Self-test on a minibinder for a Suppressor of fused-like domain protein

The target is the Suppressor of fused-like domain-containing protein from an unclassified Microbacterium; its sequence is: MSVGPRSLPSTTDGVPVINSFIARDRSLAGFARPDVDPFVGRYETRESGHVVGGFSVPDCPDTGLTSWSTVGASFFDTGYRTARGTPMTVEFVGCAGSSWDRFGTALAFCTFFVADGGPSRYGAVVRGAFSHAGPDVTTPHGFIVAPFCWQNAFAPYEDADVHTTWLQVVPITDGEAAFAEERTGDALEDLFERSQPDLFDLGRSSLV
The binder is a minibinder of 76 residues, and its starting sequence is: MELTLREVVALLAKKGMTDQEIALFLVSNASTPKRFAEQSEEVQETRKKRGKTPVKVRTPEGKIYYMWLPNEILEA

Folding the sequences together gives this model.
């Protein structure tokens, strides 16, 4: 039985550390901002001492929105494996109205959730990820989906040692989190497609 | 001066940095060639006076970044 944090093993050639650095480039490519040099903030948790980087790109994808990404979430092993047996890791992205300037803290929360053994699959609910994102937050939970709000694809990173994918975290309400857990994540995605709520507004009304 | 990203990681590890510290250092200190070229002469002189050297760094994918690395790291 394995217990404790899920960091990838250190190697003499530094592969896990290098993958974390390259991940920044892949996020920027997905945002269609390959030439931006963003400021990378530091996030850490008191419980385990884990750290992750995070950055934002304003007016992305459009004016008034800010896109956010982790850098270094991919240092942590998800426990999932490719068909070849290669460890899978993730980086988290998201987007919200630019006034929600603590969005990055929620992506770090998702990182530490995964580092502690939490699921990082499509449809997963990360309860509480956005609880501290602002005084008027009605969407305190994170919902993990394939990235959808940027024109470019987020290409996975693959080598002999690791397969890294990008996941979007969508802020959702208490009712929506319960709905996804009771039905399926796919059912909640279908509801969003039909209703077209403003998913960039962490103060929005619940669909359920 | 040009190093691979792997060589930079090895130098930082030799100085006792943990993998997580190195990862954060790399992402916080790398500039694209365009951003590096935009640095003023005053900024560059200040960094040199503080004992740092500009280093061209090549990733495994062949992409180029620049970093200001402490001289004592480069002497190892």
């Amino acid at each position: 039985m394995s217990v404790g944090p899920r960091s990838l093993p250190s190697t003499t050639d530094g592969v896990p550390v290098i993958n974390s650095f390259i991940a920044r480039d892949r996020s920027l490519a997905g945002f269609a901002r390959p030439d931006v040099d963003p400021f990378v903030g530091r996030y850490e948790t008191r419980e385990s001492g884990h750290v992750v980087g995070g950055f934002s790109v304003p007016d992305c994808p459009d004016t008034g929105l800010t896109s956010w990404s982790t850098v270094g979430a991919s240092f942590f092993d998800t426990g999932y494996r490719t068909a070849r047996g290669t460890p899978m890791t993730v980086e988290f992205v998201g987007c919200a109205g630019s006034s929600w300037d603590r969005f990055g803290t929620a992506l770090a929360f998702c990182t530490f959730f995964v580092a502690d053994g939490g699921p990082s699959r499509y449809g997963a609910v990360v309860r509480g990820a956005f609880s501290h994102a602002g005084p008027d937050v009605t969407t305190p939970h994170g919902f993990i989906v394939a990235p959808f709000c940027w024109q470019n694809a987020f290409a996975p990173y693959e080598d002999a040692d690791v397969h890294t994918t990008w996941l979007q975290v969508v802020p959702i309400t208490d009712g929506e989190a319960a709905f996804a857990e009771e039905r399926t994540g796919d059912a909640l995605e279908d509801l969003f497609e039909r209703s077209q709520p403003d998913l960039f507004d962490l103060g929005r009304s619940s669909l359920v | 001066m040009e190093l691979t990203l792997r060589e930079v990681v090895a130098l930082l590890a030799k100085k006792g940095m943990t993998d997580q510290e190195i990862a954060l250092f790399l992402v916080s200190n790398a500039s694209t060639p365009k951003r590096f070229a935009e640095q003023s002469e005053e900024v560059q002189e200040t960094r040199k006076k503080r004992g740092k050297t500009p280093v061209k760094v090549r990733t495994p994918e062949g992409k180029i970044y620049y970093m200001w690395l402490p001289n004592e790291i480069l002497e190892a």
Every structure and binding outcome below is computed from modeled complexes of the two chains; none is measured.

Round 1 starts from the starting design, which is the first baseline. Is the A30R variant worth pursuing for binding?
Result: No, it is predicted to bind far worse, so the baseline stays. Binder residue 30 sits in the loop after helix 2, where the small A30 rests against the target's F21. With R30 the model no longer places the binder reliably, so there are no new contacts to read. A likely reason is that a long, charged side chain suits a spot beside an aromatic ring poorly when a small one filled it before.

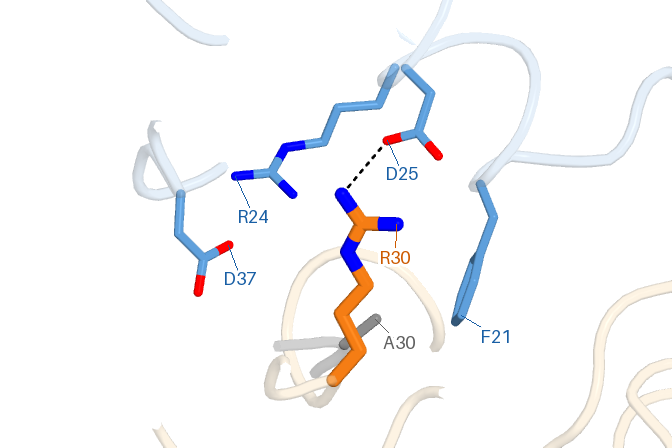
Close-up of A30R, with the old side chain in gray, the new one in orange and the target's F21, R24, D25 and D37 in blue. These views use one predicted model apiece and draw its polar contacts as dashes; the discussion ignores those that don't recur across predictions.

Round 2 makes two edits at once. Describe the binding consequence of the A13Q/Q20M variant.
Result: Improvement, and a large one by prediction; both edits carry forward into the new baseline. On helix 1, A13 has no steady target contact, while the Q13 side chain hydrogen-bonds to the backbone of the target's T11. On helix 2, Q20 bonds to the backbone of V51 and touches V51 and F75. M20 gives up that bond but lies against V51, V52, G72 and F75. An oily side chain probably suits this mostly nonpolar patch better than a polar one, though the two edits are not separated. The binder's S31 also gains a hydrogen bond to D37.

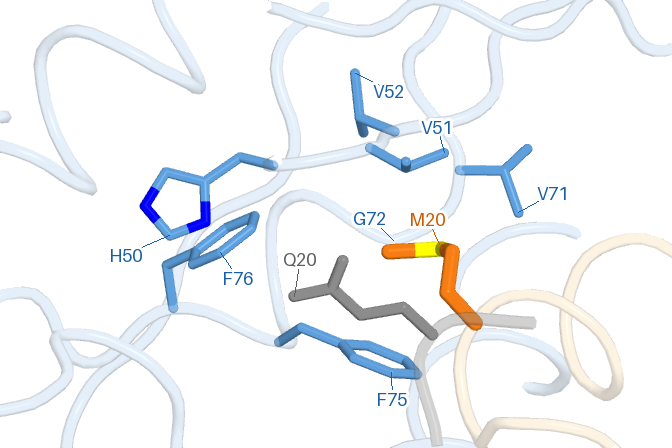
Close-up of Q20M, with the target's H50, V51, V52, V71, G72, F75 and F76.

Round 3 moves further along helix 2. Explain how V27A changes binding to the target.
Result: It boosts predicted binding by a large margin, and A27 joins the baseline. V27 touches the target's F21, R24, V40 and V71, and its backbone hydrogen-bonds to R24. A27 keeps the backbone bond and the contacts with R24 and V71, but loses those with F21 and V40. Its neighbors make up ground: L24 now meets G53 and V71, and S28 meets V40. The smaller side chain may leave room for the residues around it to settle against the target.

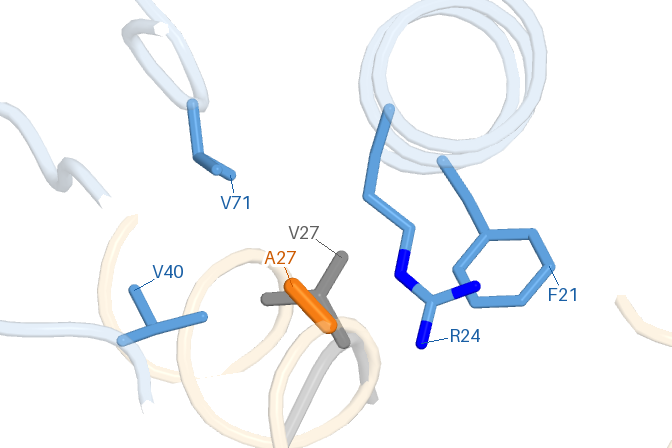
Close-up of V27A, with the target's F21, R24, V40 and V71.

Round 4 tests the neighbor that has just gained contacts. How should the L24I variant be ranked against the baseline in binding the target?
Result: About level with it, by prediction, so L24 stays. On helix 2, L24 lies against the target's R42, G53 and V71. I24 keeps R42 and G53 and trades V71 for V40, while M20 adds a contact with F76. Both side chains are nonpolar and similar in size, which probably explains why so little changes.

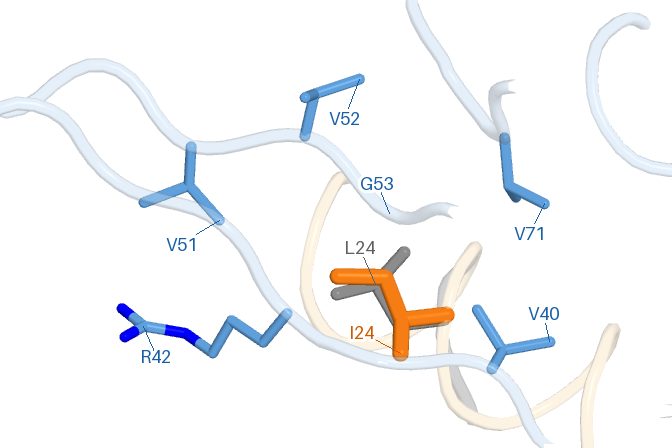
Close-up of L24I, with the target's V40, R42, V51, V52, G53 and V71.

Round 5 returns to the same position. Is the L24Y variant worth pursuing for binding?
Result: No, the model expects it to bind far worse, and the baseline stands. Y24 gains a side-chain hydrogen bond to the backbone of V40 and still touches R42, but it loses G53 and V71. Nearby, S28 loses V40, the A30 backbone loses its bond to R24, and T32 swaps its bond to D35 for simple contact. The larger aromatic side chain probably disturbs its surroundings more than its new bond repays.

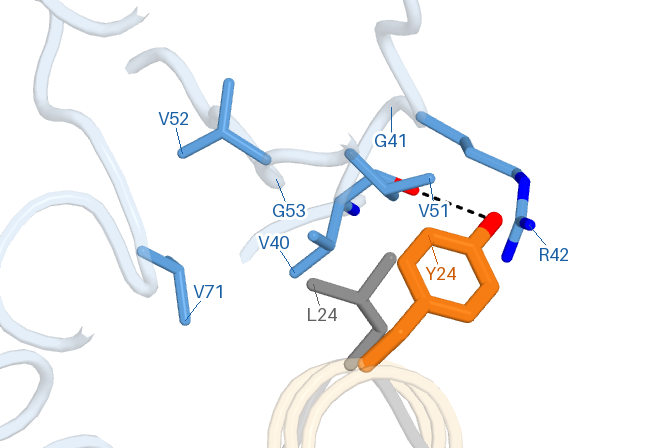
Close-up of L24Y, with the target's V40, G41, R42, V51, V52, G53 and V71.

Round 6 goes to helix 1. Describe the binding consequence of the R6Y variant.
Result: None, or close to it, by prediction; R6 is kept. R6 forms a salt bridge with the target's D13, hydrogen-bonds to that residue's backbone and leans on I18. Y6 keeps only the contact with I18. The charge pairing looks dispensable here, perhaps because the nonpolar contact survives.

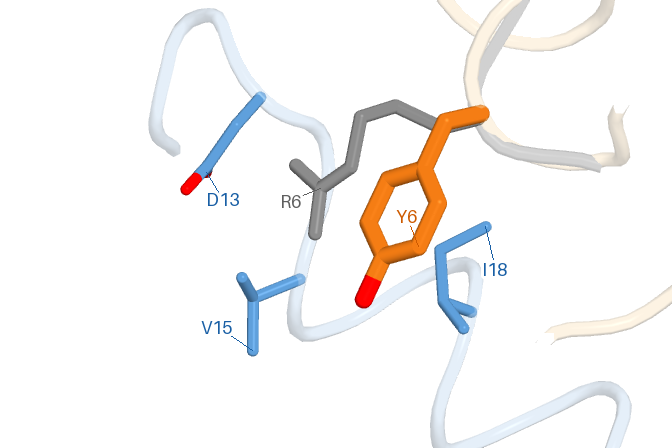
Close-up of R6Y, with the target's D13, V15 and I18.

Round 7 turns to the loop after helix 2. Explain how S31K changes binding to the target.
Result: It leaves predicted binding about as it was, and the baseline is unchanged. S31 hydrogen-bonds to the target's D37, and K31 replaces that with a salt bridge, as its positive charge allows. Elsewhere, Q13 regains its bond to the T11 backbone and A27 touches V40, while L24 loses V71 and the A30 backbone loses R24. The gains and losses may roughly cancel.

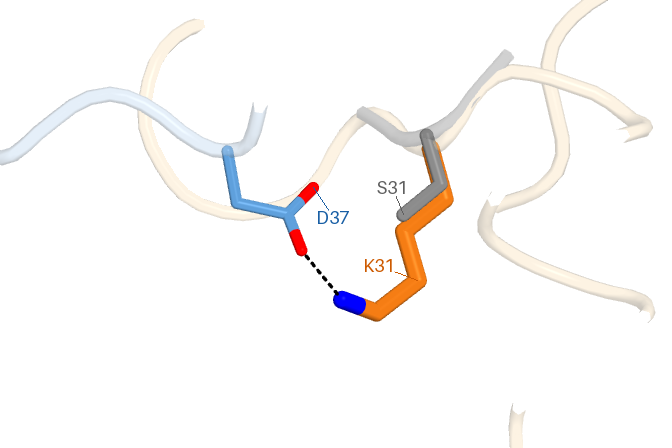
Close-up of S31K, with the target's D37.

Round 8 strips the same side chain down. How should the S31A variant be ranked against the baseline in binding the target?
Result: Roughly level, by prediction, and S31 remains. A31 cannot make the side-chain hydrogen bond to D37 and has only a faint contact with it. That the ranking holds suggests this bond contributes little.

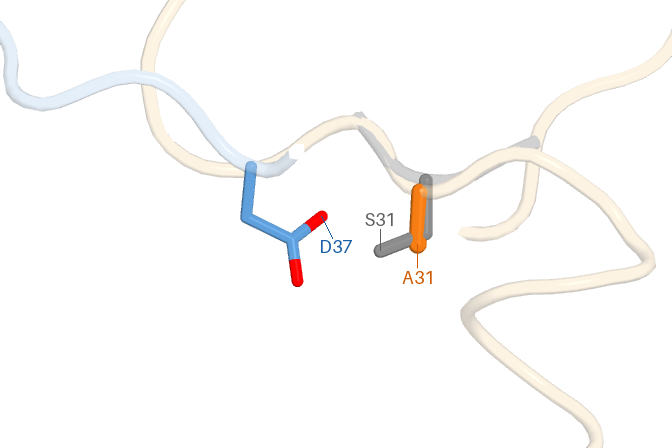
Close-up of S31A, with the target's D37.

Round 9 pairs a helix 1 edit with a lysine seen before. Is the A10Q/S31K variant worth pursuing for binding?
Result: Not for binding; it is predicted to be about the same, and neither edit is kept. A10 has no steady target contact, and Q10 only grazes T12 and D13. K31 again exchanges the hydrogen bond to D37 for a salt bridge. Q13 gains its bond to the T11 backbone, but L24 loses V71, the A30 backbone loses R24, and R35 no longer rests against D37. A weak new contact at the edge would not be expected to shift much.

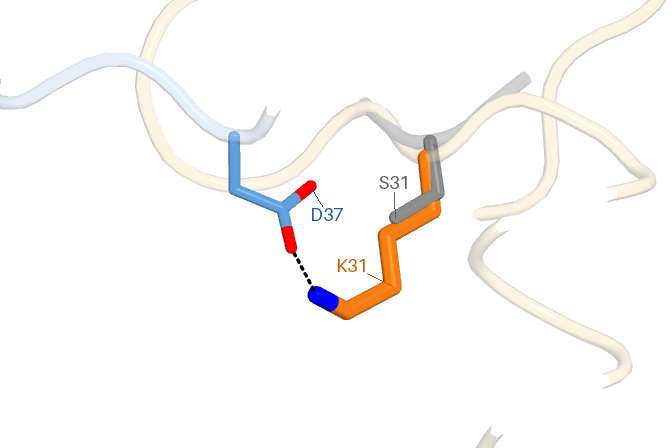
Close-up of S31K from the A10Q/S31K variant, with the target's D37.

Round 10 combines helix 2 with helix 3. Describe the binding consequence of the L24I/R35Q variant.
Result: None of note, by prediction, and the baseline stays. I24 makes the same exchange as before, V71 for V40. On helix 3, R35 touches D35 and D37 and forms a salt bridge with D37; the uncharged Q35 cannot, and instead its side chain hydrogen-bonds to the D35 backbone. R6, S31 and T32 each lose a hydrogen bond, to the D13 backbone, D37 and D35 in turn. So many polar losses with so little effect suggest that these bonds matter less than their number implies.

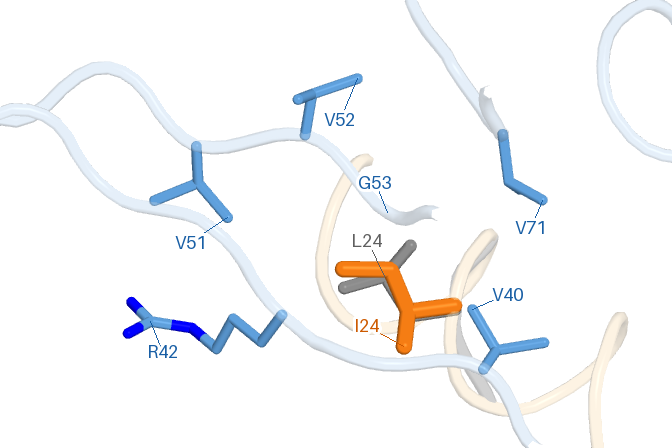
Close-up of L24I from the L24I/R35Q variant, with the target's V40, R42, V51, V52, G53 and V71.

Round 11 changes two helix 2 leucines together. Explain how L24V/L26W changes binding to the target.
Result: It erodes predicted binding severely, and both leucines stay. V24 is left with a slight contact with G53, losing R42 and V71. W26 still meets F21, as L26 does. A27 exchanges R24 for V40, S28 loses V40, and T32 trades its bond to D35 for a backbone bond to D37. The shorter V24 may reach too little of the target, but the bulky W26 could also be to blame, and this round cannot separate them.

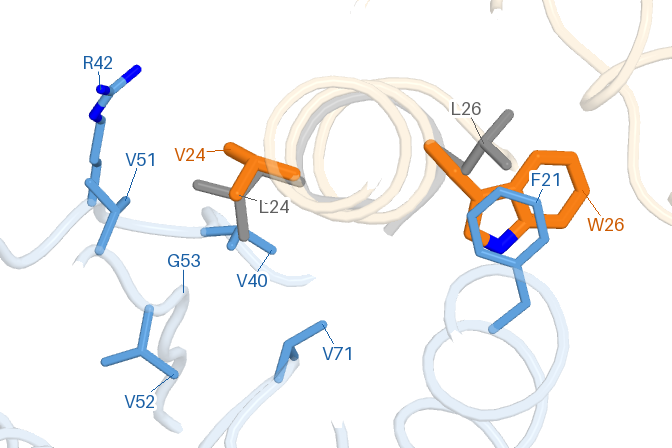
Close-up of L24V and L26W, with the target's F21, V40, R42, V51, V52, G53 and V71.

Round 12 places two lysines. How should the L11K/S31K variant be ranked against the baseline in binding the target?
Result: About level, by prediction, so neither lysine is adopted. Position 11, on helix 1, has no steady target contact with either residue, which fits the small effect. K31 makes its salt bridge with D37 once more, and Q13 bonds to the T11 backbone. Against that, L24 loses V71, S28 loses V40 and the A30 backbone loses R24.

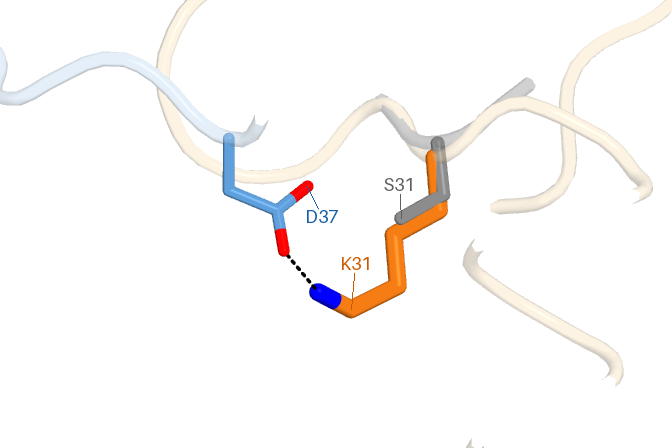
Close-up of S31K from the L11K/S31K variant, with the target's D37.

Round 13 tries an aromatic ring at position 31. Is the S31H variant worth pursuing for binding?
Result: Not for binding; the prediction is essentially unchanged, and S31 stays. H31 keeps the hydrogen bond to D37 and adds packing against it. The extra contact brings no clear gain, in line with a position that tolerates many side chains.

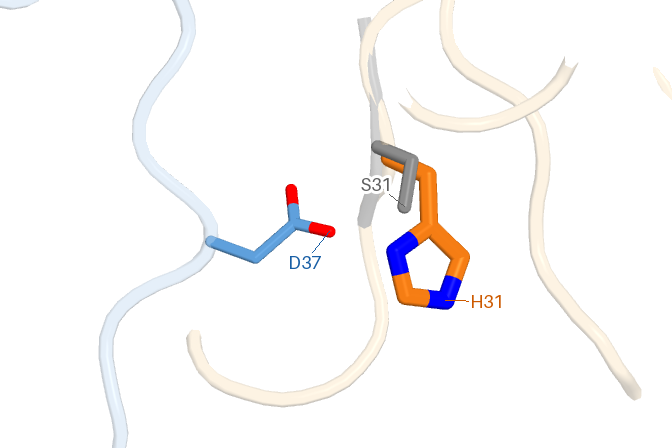
Close-up of S31H, with the target's D37.

Round 14 pairs the familiar isoleucine with an edit on strand 3. Describe the binding consequence of the L24I/Y65S variant.
Result: None to speak of, by prediction, and the baseline holds. Y65 rests against the target's F21 and hydrogen-bonds to D25, whereas the small S65 has only a slight contact with F21. I24 again takes V40 in place of V71, and M20 reaches F76. The binder's E61 also no longer sits close to the like-charged D25, which may offset part of what Y65 gave.

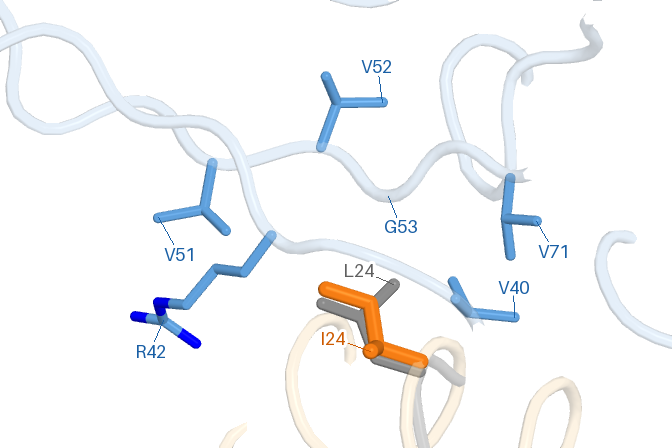
Close-up of L24I from the L24I/Y65S variant, with the target's V40, R42, V51, V52, G53 and V71.

Round 15 edits helix 2 and the loop that follows it. Explain how M20A/T32N changes binding to the target.
Result: It weakens predicted binding greatly, and neither edit is kept. M20 covers V51, V52, G72 and F75, while A20 has only faint contact with V51 and F75. V9 also loses V17, and L24 loses G53 and V71. N32, by contrast, gains polar contacts: T32 bonds to D35, while N32 bonds to the D35 backbone and to D37. The lost nonpolar surface at position 20 is the likelier cause, though the edits are not tested apart.

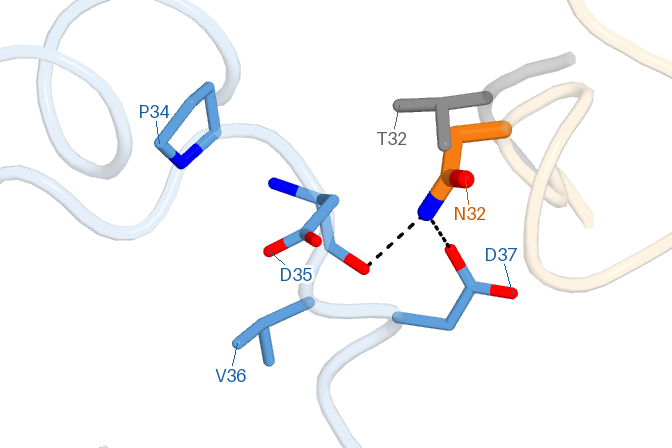
Close-up of T32N, with the target's P34, D35, V36 and D37.

The overall best is therefore the starting design with A13Q, Q20M and V27A, predicted to bind far better than the start: MELTLREVVALLQKKGMTDMEIALFLASNASTPKRFAEQSEEVQETRKKRGKTPVKVRTPEGKIYYMWLPNEILEA

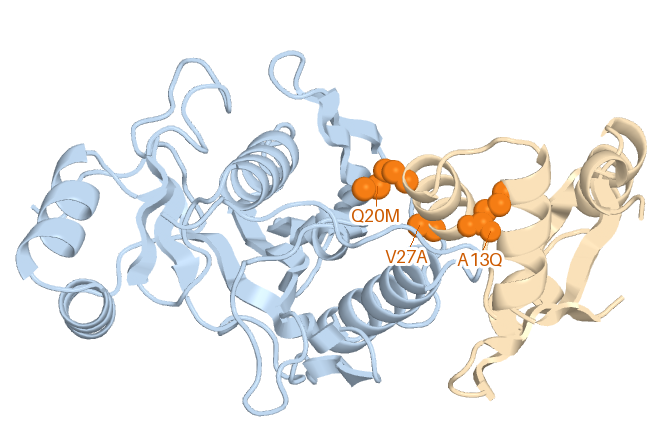
The whole final complex, with the target in pale blue, the binder in pale orange and the side chains that differ from the start as orange spheres.

What does this target want from a binder? The predictions favor a nonpolar helix 2 face set against the target's V51, V52, G53, V71 and F75. Position 20 appears to want a long, oily side chain such as methionine, though both rounds that touch it carry a second edit. Position 24 takes leucine or isoleucine equally well; tyrosine is predicted to be harmful, and valine is doubtful because it was tried only alongside L26W. Position 27 favors alanine over valine, and position 30 is better small than as arginine.

The charged rim is more forgiving. Position 31 accepts serine, alanine, lysine or histidine beside D37, and R6 can become tyrosine with little predicted cost. R35Q and Y65S also look tolerable, though each was tried only with L24I. Q13 came in with M20, so its own share is unknown. L5, V9, D19, I22 and M67 also touch the target in the final model, but no round edits them, so their importance remains open. The predictions therefore favor protecting the nonpolar fit of helix 2 first, avoiding bulk or charge where a small residue sits close, and not counting on added polar bonds at the rim to make up for a lost nonpolar contact.